Interviewer: The target is a bacterial HTH cro/C1-type domain-containing protein: MAYTLNMTPTALKTWRKRNSYSQGRLAKILGVIPLTVSRWERGVRVIPSFLHLALRCLELEGGELKARVRKRKRR

The starting antibody Fv, numbered sequentially along its heavy (H:) and light (L:) chains, is: VH: QVQLLQSGAELVRPGASVTLSCKASGYTFTSYAIHWVKQTPVRGLDWIGAFRIRYDDQASNQKVKGRAILTADKSSSTAYMELRSLTSEDSAVYYCTRFNREYGESVWGTGTTVTVSS VL: DVLMTQTPLSLPVSLGGQASISCRSSQSLLDSYGNTYLEWYLQKPGQSPKLLIYKVSNRASGVPDRFSGSGSGTDFTLKISRVETEDLGVYYCFQAYGMPRTFGGGTKLEIK

The two are predicted to dock like this:
């Protein structure tokens, strides 16, 4: 089973504002320049298909992100 | 054992600053944000902010109006909150905490009581 | 800001009885991944808060099954069956959907 989210420019901007990031502050965390975040949000540059994973990691505020698998007991 | 050990009680004057510490053990310190939460009898729990240690990044509640400075020392696995320009409304218990929201893991410090009095 | 409105403020209950606590958010907490990061905490007198429920309905480790969470969108409920003395304290709902993070105002569970 594969799970893929293609983030739109609008979705990225909404996510950024919901999480109280400026374009510059988010760019610093992502290791890009602020212009790149601006270009993504304006639709001038294609948003990487994996960006949503990085943003989800920021939302969870730490810990390991693991590949999704069927729920099983344990570890 | 994952633990967050908080500094002891503080008595401070209005207008001063205080720095609270939160020493982490039992996990990889840089892998989690440290959150700070204020508690008073009247308002209950109020989120103050979080520091993402790996990114040197602070998020803060607008209620503190830039008076809270969140930092960390990686070598001692210790997070700090400096709260400036104290008033009596800052008298509270302050907790540090660390979360893993995907797996439902929440670790809270023991709390530090701050009393601001003239 | 996402406002969390918790009712009731005080909840007297008989030992062995049931308790139900409501939490409403000012906007939907459903994220684009289909997750809802709504949590319930209990703070017993003299203790730090402890996580009871995460992601609406999942019990944290060590939490008895008489605690159950439910809800979606903006409307969430914590239920406690067969209330015991160790359940007394203040219950808080909490959202980690948006910044700032916000707690509900609290519900004091007390015997009466």
């Amino acid at each position: 089973m594969a799970y893929t989210l293609n983030m739109t420019p609008t979705a990225l901007k909404t996510w950024r504002k919901r999480n109280s990031y400026s374009q510059g502050r988010l760019a610093k965390i992502l290791g890009v320049i602020p212009l790149t975040v601006s270009r993504w949000e304006r639709g001038v540059r294609v948003i990487p298909s994996f960006l949503h994973l990085a943003l989800r990691c920021l939302e969870l505020e730490g810990g390991e992100l693991k590949a999704r698998v069927r729920k099983r007991k344990r570890r | 054992q994952v633990q967050l050990l908080q500094s002891g009680a503080e008595l401070v004057r209005p207008g001063a600053s205080v720095t609270l510490s939160c020493k982490a053990s039992g996990y990889t310190f840089t892998s989690y944000a440290i959150h700070w939460v204020k508690q008073t009898p009247v308002r209950g729990l109020d989120w103050i902010g979080a520091f993402r240690i790996r990114y040197d990044d602070q998020a803060s509640n607008q209620k503190v109006k830039g008076r809270a400075i969140l930092t960390a020392d990686k070598s001692s696995s210790t997070a700090y909150m400096e709260l400036r320009s104290l008033t009596s409304e800052d008298s509270a218990v302050y907790y540090c905490t660390r979360f893993n929201r995907e797996y439902g893991e929440s670790v809270w410090g023991t709390g530090t009581t701050v009393t601001v009095s003239s | 800001d996402v406002l969390m409105t918790q009712t009731p403020l005080s909840l007297p209950v008989s030992l062995g009885g049931q308790a139900s606590i409501s939490c409403r958010s000012s906007q939907s907490l459903l994220d684009s991944y289909g997750n809802t990061y709504l949590e319930w905490y209990l703070q017993k007198p003299g203790q730090s808060p402890k996580l009871l429920i995460y992601k609406v309905s999942n019990r944290a480790s060590g939490v008895p099954d008489r605690f159950s969470g439910s809800g979606s969108g903006t409307d969430f409920t914590l239920k406690i069956s067969r209330v015991e003395t160790e359940d007394l304290g203040v219950y808080y709902c909490f959202q980690a959907y948006g910044m700032p993070r916000t707690f509900g105002g609290g519900t004091k569970l007390e015997i009466k």

Designer: Every structure and outcome here is predicted, and none is measured.

Interviewer: The first variant combines H:D56H and L:Y97R. H:D56 grazes target K28, while L:Y97, in CDR-L3, lies against target R18 and hydrogen-bonds to it through its backbone. Good idea or bad idea for binding?

Designer: Bad idea; predicted binding drops sharply, and no reliable pose emerges. An arginine beside R18 could be repelled, though the other substitution also removes a negative charge near K28.

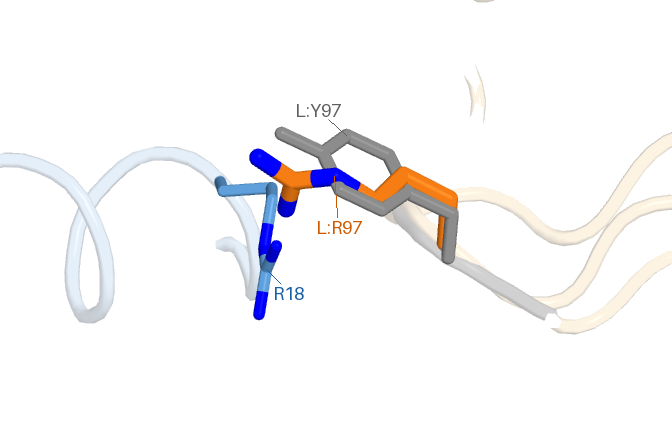
L:Y97R overlaid on the earlier pose near target R18, with the old side chain gray, the new one orange and the target blue. The close-ups each come from a single predicted structure, whose polar contacts are dashed; the discussion ignores those that don't recur across predictions.

Interviewer: H:Y55, in CDR-H2, rests on target I29 and L58, and L:S32 brushes target Y3. What is the net effect of H:Y55F with L:S32N?

Designer: A net loss in predicted binding. Both new residues keep the old contacts, but H:R52 loses its hydrogen bond to the target's L58 backbone. That may be the cost, though I can't assign it to either substitution.

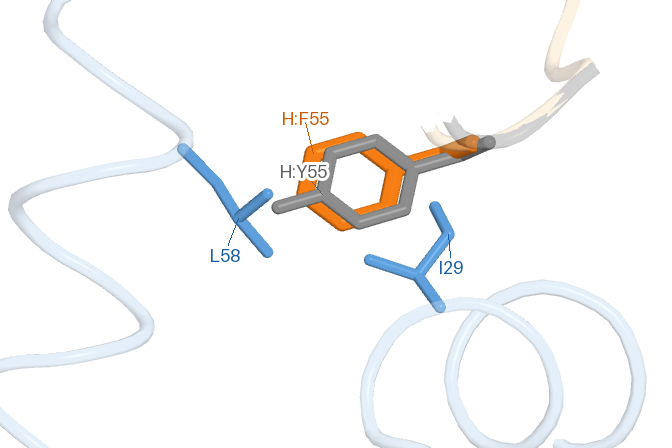
H:Y55F beside target I29 and L58.

Interviewer: H:N100, in CDR-H3, skims target G63 and E64. L:Y37, in CDR-L1, hydrogen-bonds to target R56 and leans on L60. Is H:N100D with L:Y37L a gain-of-binding variant?

Designer: No, it is predicted to lose binding. Neither new residue holds a steady contact. Leucine lacks tyrosine's reach and hydroxyl, and aspartate may be unwelcome near the acidic E64.

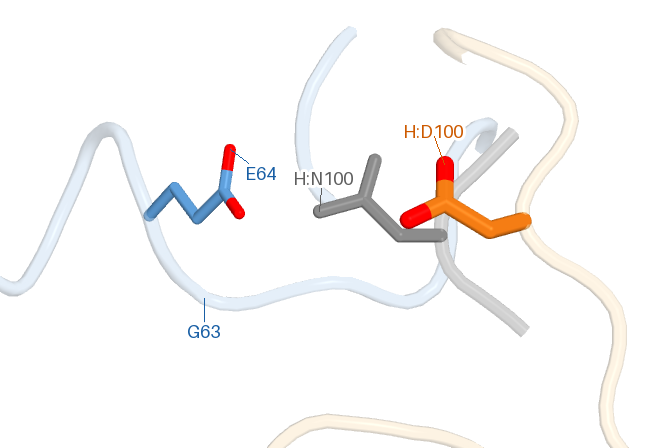
H:N100D with target G63 and E64.

Interviewer: L:R101, in CDR-L3, forms a salt bridge with target E61. Assess whether L:R101S damages binding.

Designer: It does; modelled binding suffers badly, leaving no trustworthy pose. Serine is too short and has no charge to pair with E61. As this is a lone substitution, the arginine evidently matters, probably through that bridge.

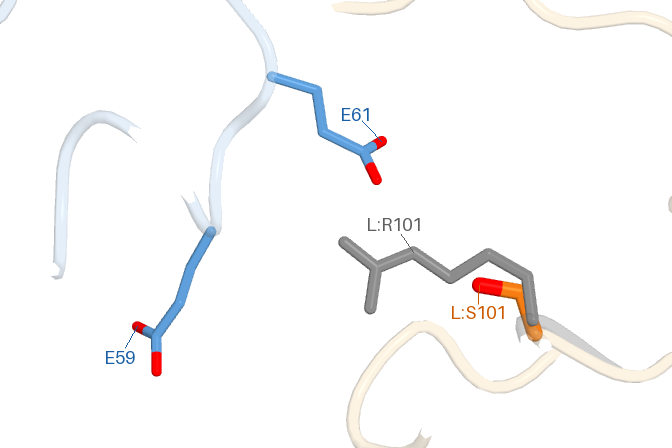
L:R101S superimposed on the earlier pose, with target E59 and E61.

Interviewer: H:Y32, in CDR-H1, covers target G62 and G63. L:Y33, in CDR-L1, sits against target Y3, H52 and R56, hydrogen-bonding to the side chain and backbone of H52. Do H:Y32R and L:Y33F push affinity up or down?

Designer: Neither direction, the predictions suggest, so the starting design stays. H:R32 keeps G63, and L:F33 keeps H52 and R56 without the hydrogen bonds. The pose shifts: H:A33 and H:H35 release E61, while H:R52 trades the target's L58 for N19, S20 and Y21. The gains may offset the losses.

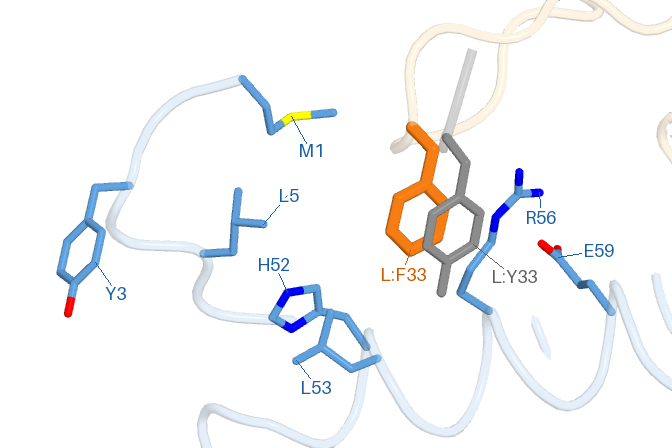
L:Y33F among target residues including Y3, H52 and R56.

Interviewer: In the starting design, H:R52 of CDR-H2 hydrogen-bonds to the target's L58 backbone. Is H:R52W a good idea or a bad one?

Designer: A bad one; predicted binding falls steeply, with no dependable pose. Arginine offers several hydrogen-bond donors on a flexible stalk, and a rigid, bulky tryptophan probably can't reach the backbone in the same way.

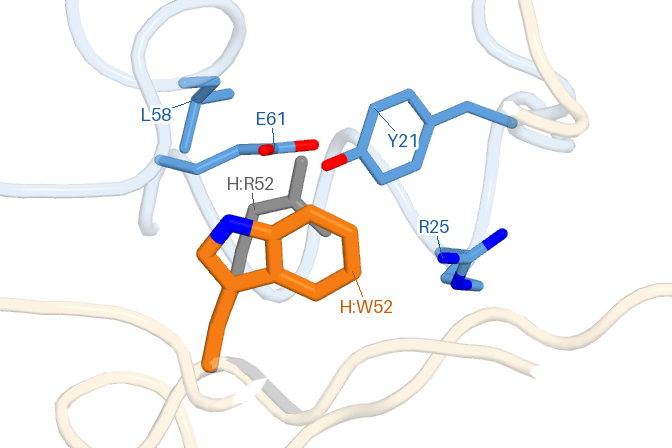
H:R52W placed on the earlier pose, near target Y21, R25, L58 and E61.

Interviewer: H:D57, in CDR-H2, makes a salt bridge with target R25 and touches I29. L:Y33 holds target Y3, H52 and R56. What is the net effect of H:D57R with L:Y33T?

Designer: A large net loss in computed binding, and the pose is unresolved. One substitution puts a positive charge against R25, and the other removes the ring lying on H52 and R56. Either could be responsible.

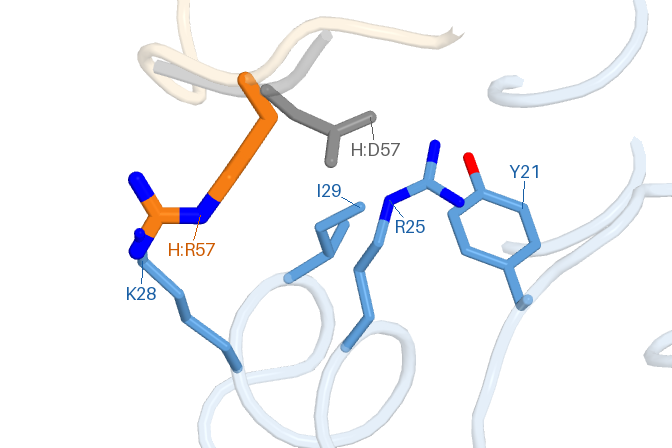
H:D57R overlaid on the earlier pose, with target Y21, R25, K28 and I29.

Interviewer: H:S31, in CDR-H1, shares a backbone hydrogen bond with target G63, and L:Y33 has those same contacts. Should H:S31T with L:Y33W count as a gain of binding?

Designer: No, predicted binding is about neutral, so neither is kept. H:T31 preserves the backbone bond. L:W33 still bonds to the H52 backbone and spreads over target M7, W15, H52, L55, R56 and E59, but loses Y3 and the bond to H52's side chain. The site seems to accept a larger ring without rewarding it.

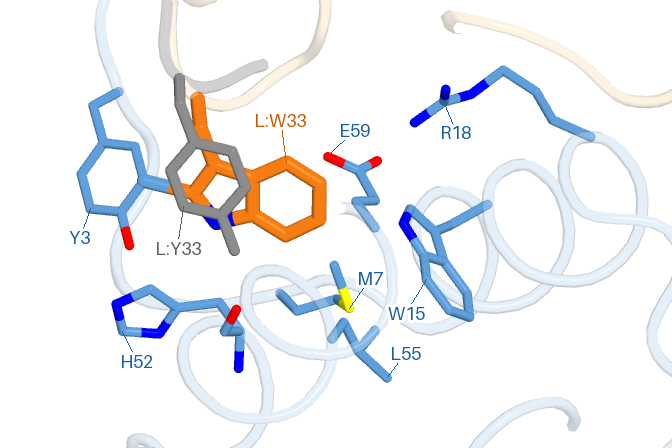
L:Y33W surrounded by target residues including M7, W15, H52 and L55.

Interviewer: H:A59, in CDR-H2, has only glancing contact with target R25, and L:Y97 lies on target R18. Does H:A59I with L:Y97L damage binding?

Designer: It does; predicted binding suffers, and the pose is uncertain. Leucine adds no charge, so repulsion isn't the issue here. R18 may prefer a flat aromatic face, or the bulkier isoleucine may crowd its neighbors.

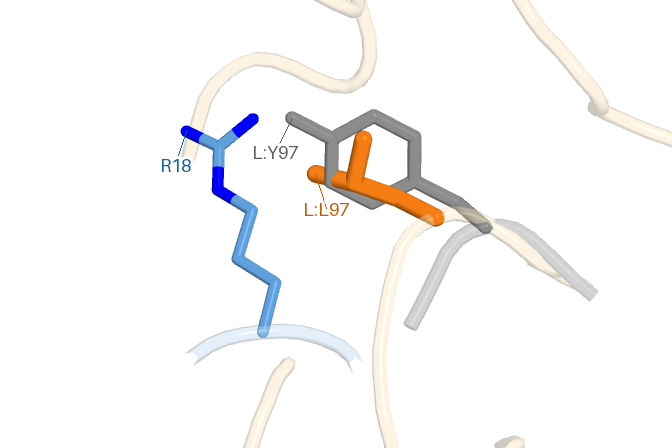
L:Y97L beside target R18.

Interviewer: L:N35, in CDR-L1, just reaches target R56. Does L:N35Y push affinity up or down when paired with L:Y97D, at the R18 contact?

Designer: Far down in the prediction, with no credible pose. Aspartate might pair with R18 in principle, but this variant shows no benefit. Positive, hydrophobic and negative replacements for L:Y97 all accompany losses, which suggests the ring matters, although each comes with a second substitution.

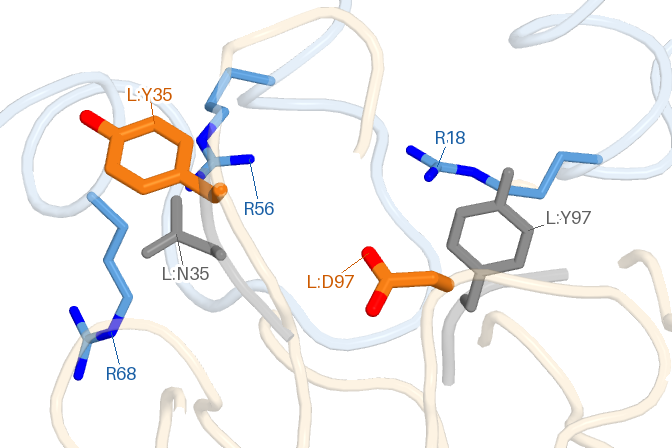
L:Y97D and L:N35Y with target R18, R56 and R68.

Interviewer: L:P100, in CDR-L3, has no lasting contact with the target. L:P100L: good idea or bad idea?

Designer: Good idea; predicted affinity rises, making this the best design so far. L:L100 nestles against target R18 and S20 and forms a backbone hydrogen bond with R18. Replacing proline frees a backbone NH and loosens the loop, which may allow this. The pose shifts, bringing H:R52 to target N19 and Y21, while H:A33 and H:H35 give up their bonds to E61.

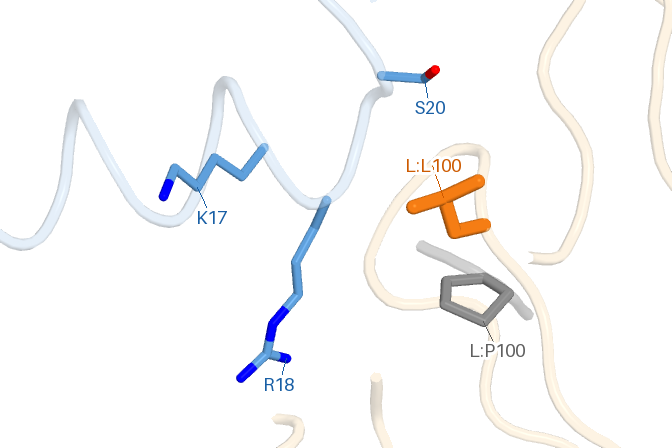
L:P100L with target K17, R18 and S20, the old binder overlaid on the new pose.

Interviewer: In that design, L:Y37 hydrogen-bonds to target R56, and L:G98, in CDR-L3, brushes target R18 and N19. What is the net effect of L:Y37R with L:G98R?

Designer: A heavy net loss in predicted binding, without a convincing pose. Each new arginine would face a target arginine, so repulsion is plausible, as is crowding where glycine was. The L:P100L design stands.

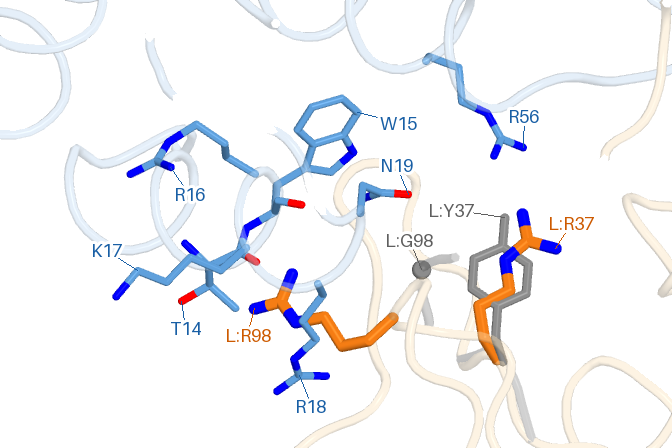
L:G98R and L:Y37R laid onto the earlier pose, near target R18, N19 and R56.

Interviewer: H:S31 now shares a backbone bond with target G62. L:M99, in CDR-L3, bonds through its backbone to target R18 and N19 and rests on N19. Is H:S31H with L:M99F a gain-of-binding variant?

Designer: Yes, it gains predicted binding, and both substitutions join L:P100L in the best design so far. L:F99 keeps methionine's contacts, while H:H31 only grazes target G63, E64 and L65, so the local contacts don't explain the gain. It may come from H:N100 and H:R101 newly bonding to E64, even as L:Q27 and L:S28 let go of R18.

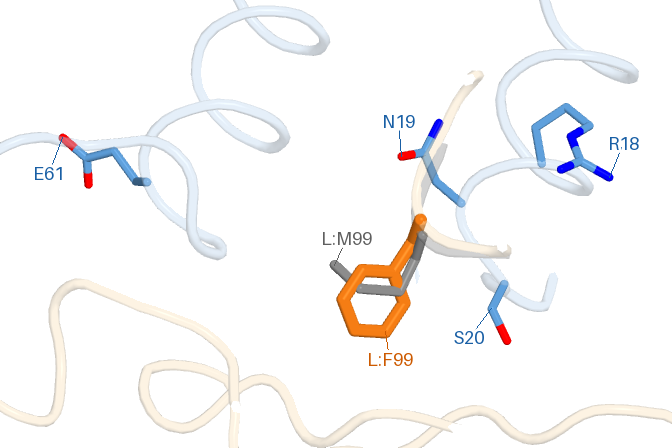
L:M99F with target R18, N19, S20 and E61.

Interviewer: H:A33, in CDR-H1, now sits lightly by target G62 and G63. L:Y33 lies on target H52 and R56 and hydrogen-bonds to their backbone. Assess whether H:A33L with L:Y33N damages binding.

Designer: It does; modelled binding suffers greatly, so neither is kept. H:L33 gains contact and a backbone bond with target E61, but L:N33 hardly reaches R56 and E59, and H:Y55 loses its bond to L58. Variants with a ring at L:33 hold steady and those with small polar residues fall, so I suspect the missing ring.

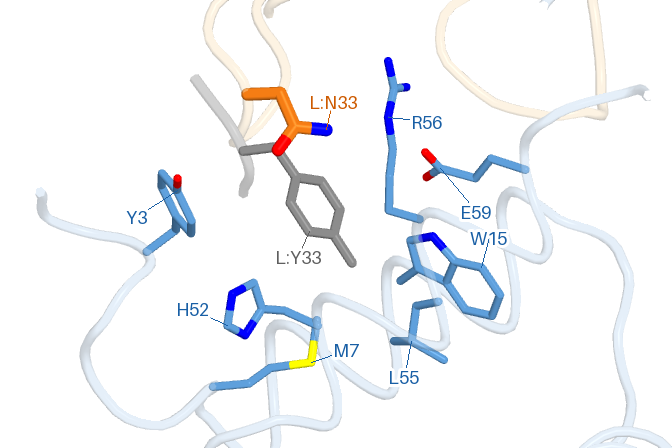
L:Y33N among target residues including H52, R56 and E59.

Interviewer: H:D57 still lies against target R25 in a salt bridge, and L:G98 brushes target R18 and N19. Do H:D57H and L:G98S push affinity up or down?

Designer: Up, in the prediction, and both are kept. H:H57 gives up the bridge but settles on target Y21 and R25 and hydrogen-bonds to the S20 backbone. L:S98 bonds to the R18 backbone. The pose shifts, with H:H31 and H:Y32 engaging G62 as H:Y55 leaves it. Both sites seem to suit neutral hydrogen-bonding residues, though I can't divide the credit.

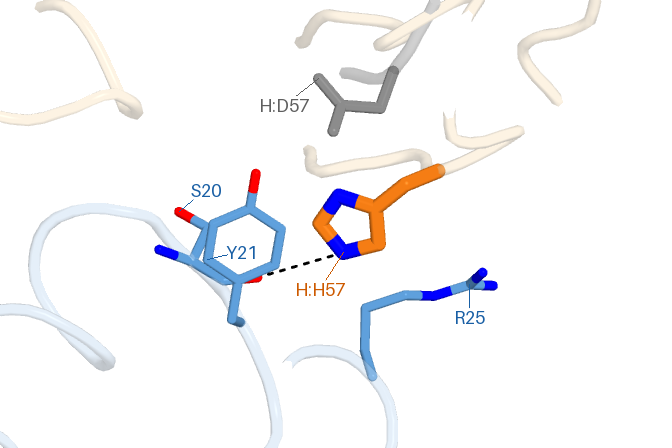
H:D57H with target S20, Y21 and R25.

Interviewer: Which design is best overall?

Designer: That last one, carrying H:S31H, H:D57H, L:G98S, L:M99F and L:P100L. It has a confidently modelled interface and is predicted to bind far better than the start: VH: QVQLLQSGAELVRPGASVTLSCKASGYTFTHYAIHWVKQTPVRGLDWIGAFRIRYDHQASNQKVKGRAILTADKSSSTAYMELRSLTSEDSAVYYCTRFNREYGESVWGTGTTVTVSS VL: DVLMTQTPLSLPVSLGGQASISCRSSQSLLDSYGNTYLEWYLQKPGQSPKLLIYKVSNRASGVPDRFSGSGSGTDFTLKISRVETEDLGVYYCFQAYSFLRTFGGGTKLEIK

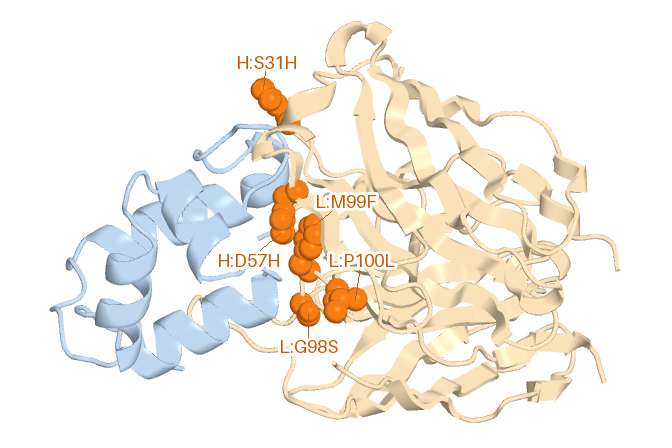
The final complex, with the target pale blue, the binder pale orange and the substituted side chains as orange spheres.

Interviewer: What does this target want from a binder?

Designer: The predictions favor a CDR-L3 that grips target R18 and N19, with tyrosine at L:97, a small polar residue at L:98 and backbone bonding from L:F99. Leucine beats proline at L:100, though its direct contacts don't persist in the final pose. Target H52 and R56 appear to want an aromatic ring at L:33.

On the heavy chain, the predictions favor arginine at H:52 for N19 and Y21, histidine at H:57 for Y21 and R25, and tyrosine at H:55 for the hydrophobic I29 and L58. CDR-H1 follows the target's E61 to G63 loop, while CDR-H3 supplies salt bridges: H:R101 to E59, H:E102 to R56 and H:E105 to R68.

They argue against tryptophan at H:52 and serine at L:101, the latter tried only in the starting design. More tentatively, since the evidence comes from paired substitutions, they disfavor losing the tyrosine at L:37 or the rings at L:33 and L:97, and adding arginines opposite target R18, R25 or R56.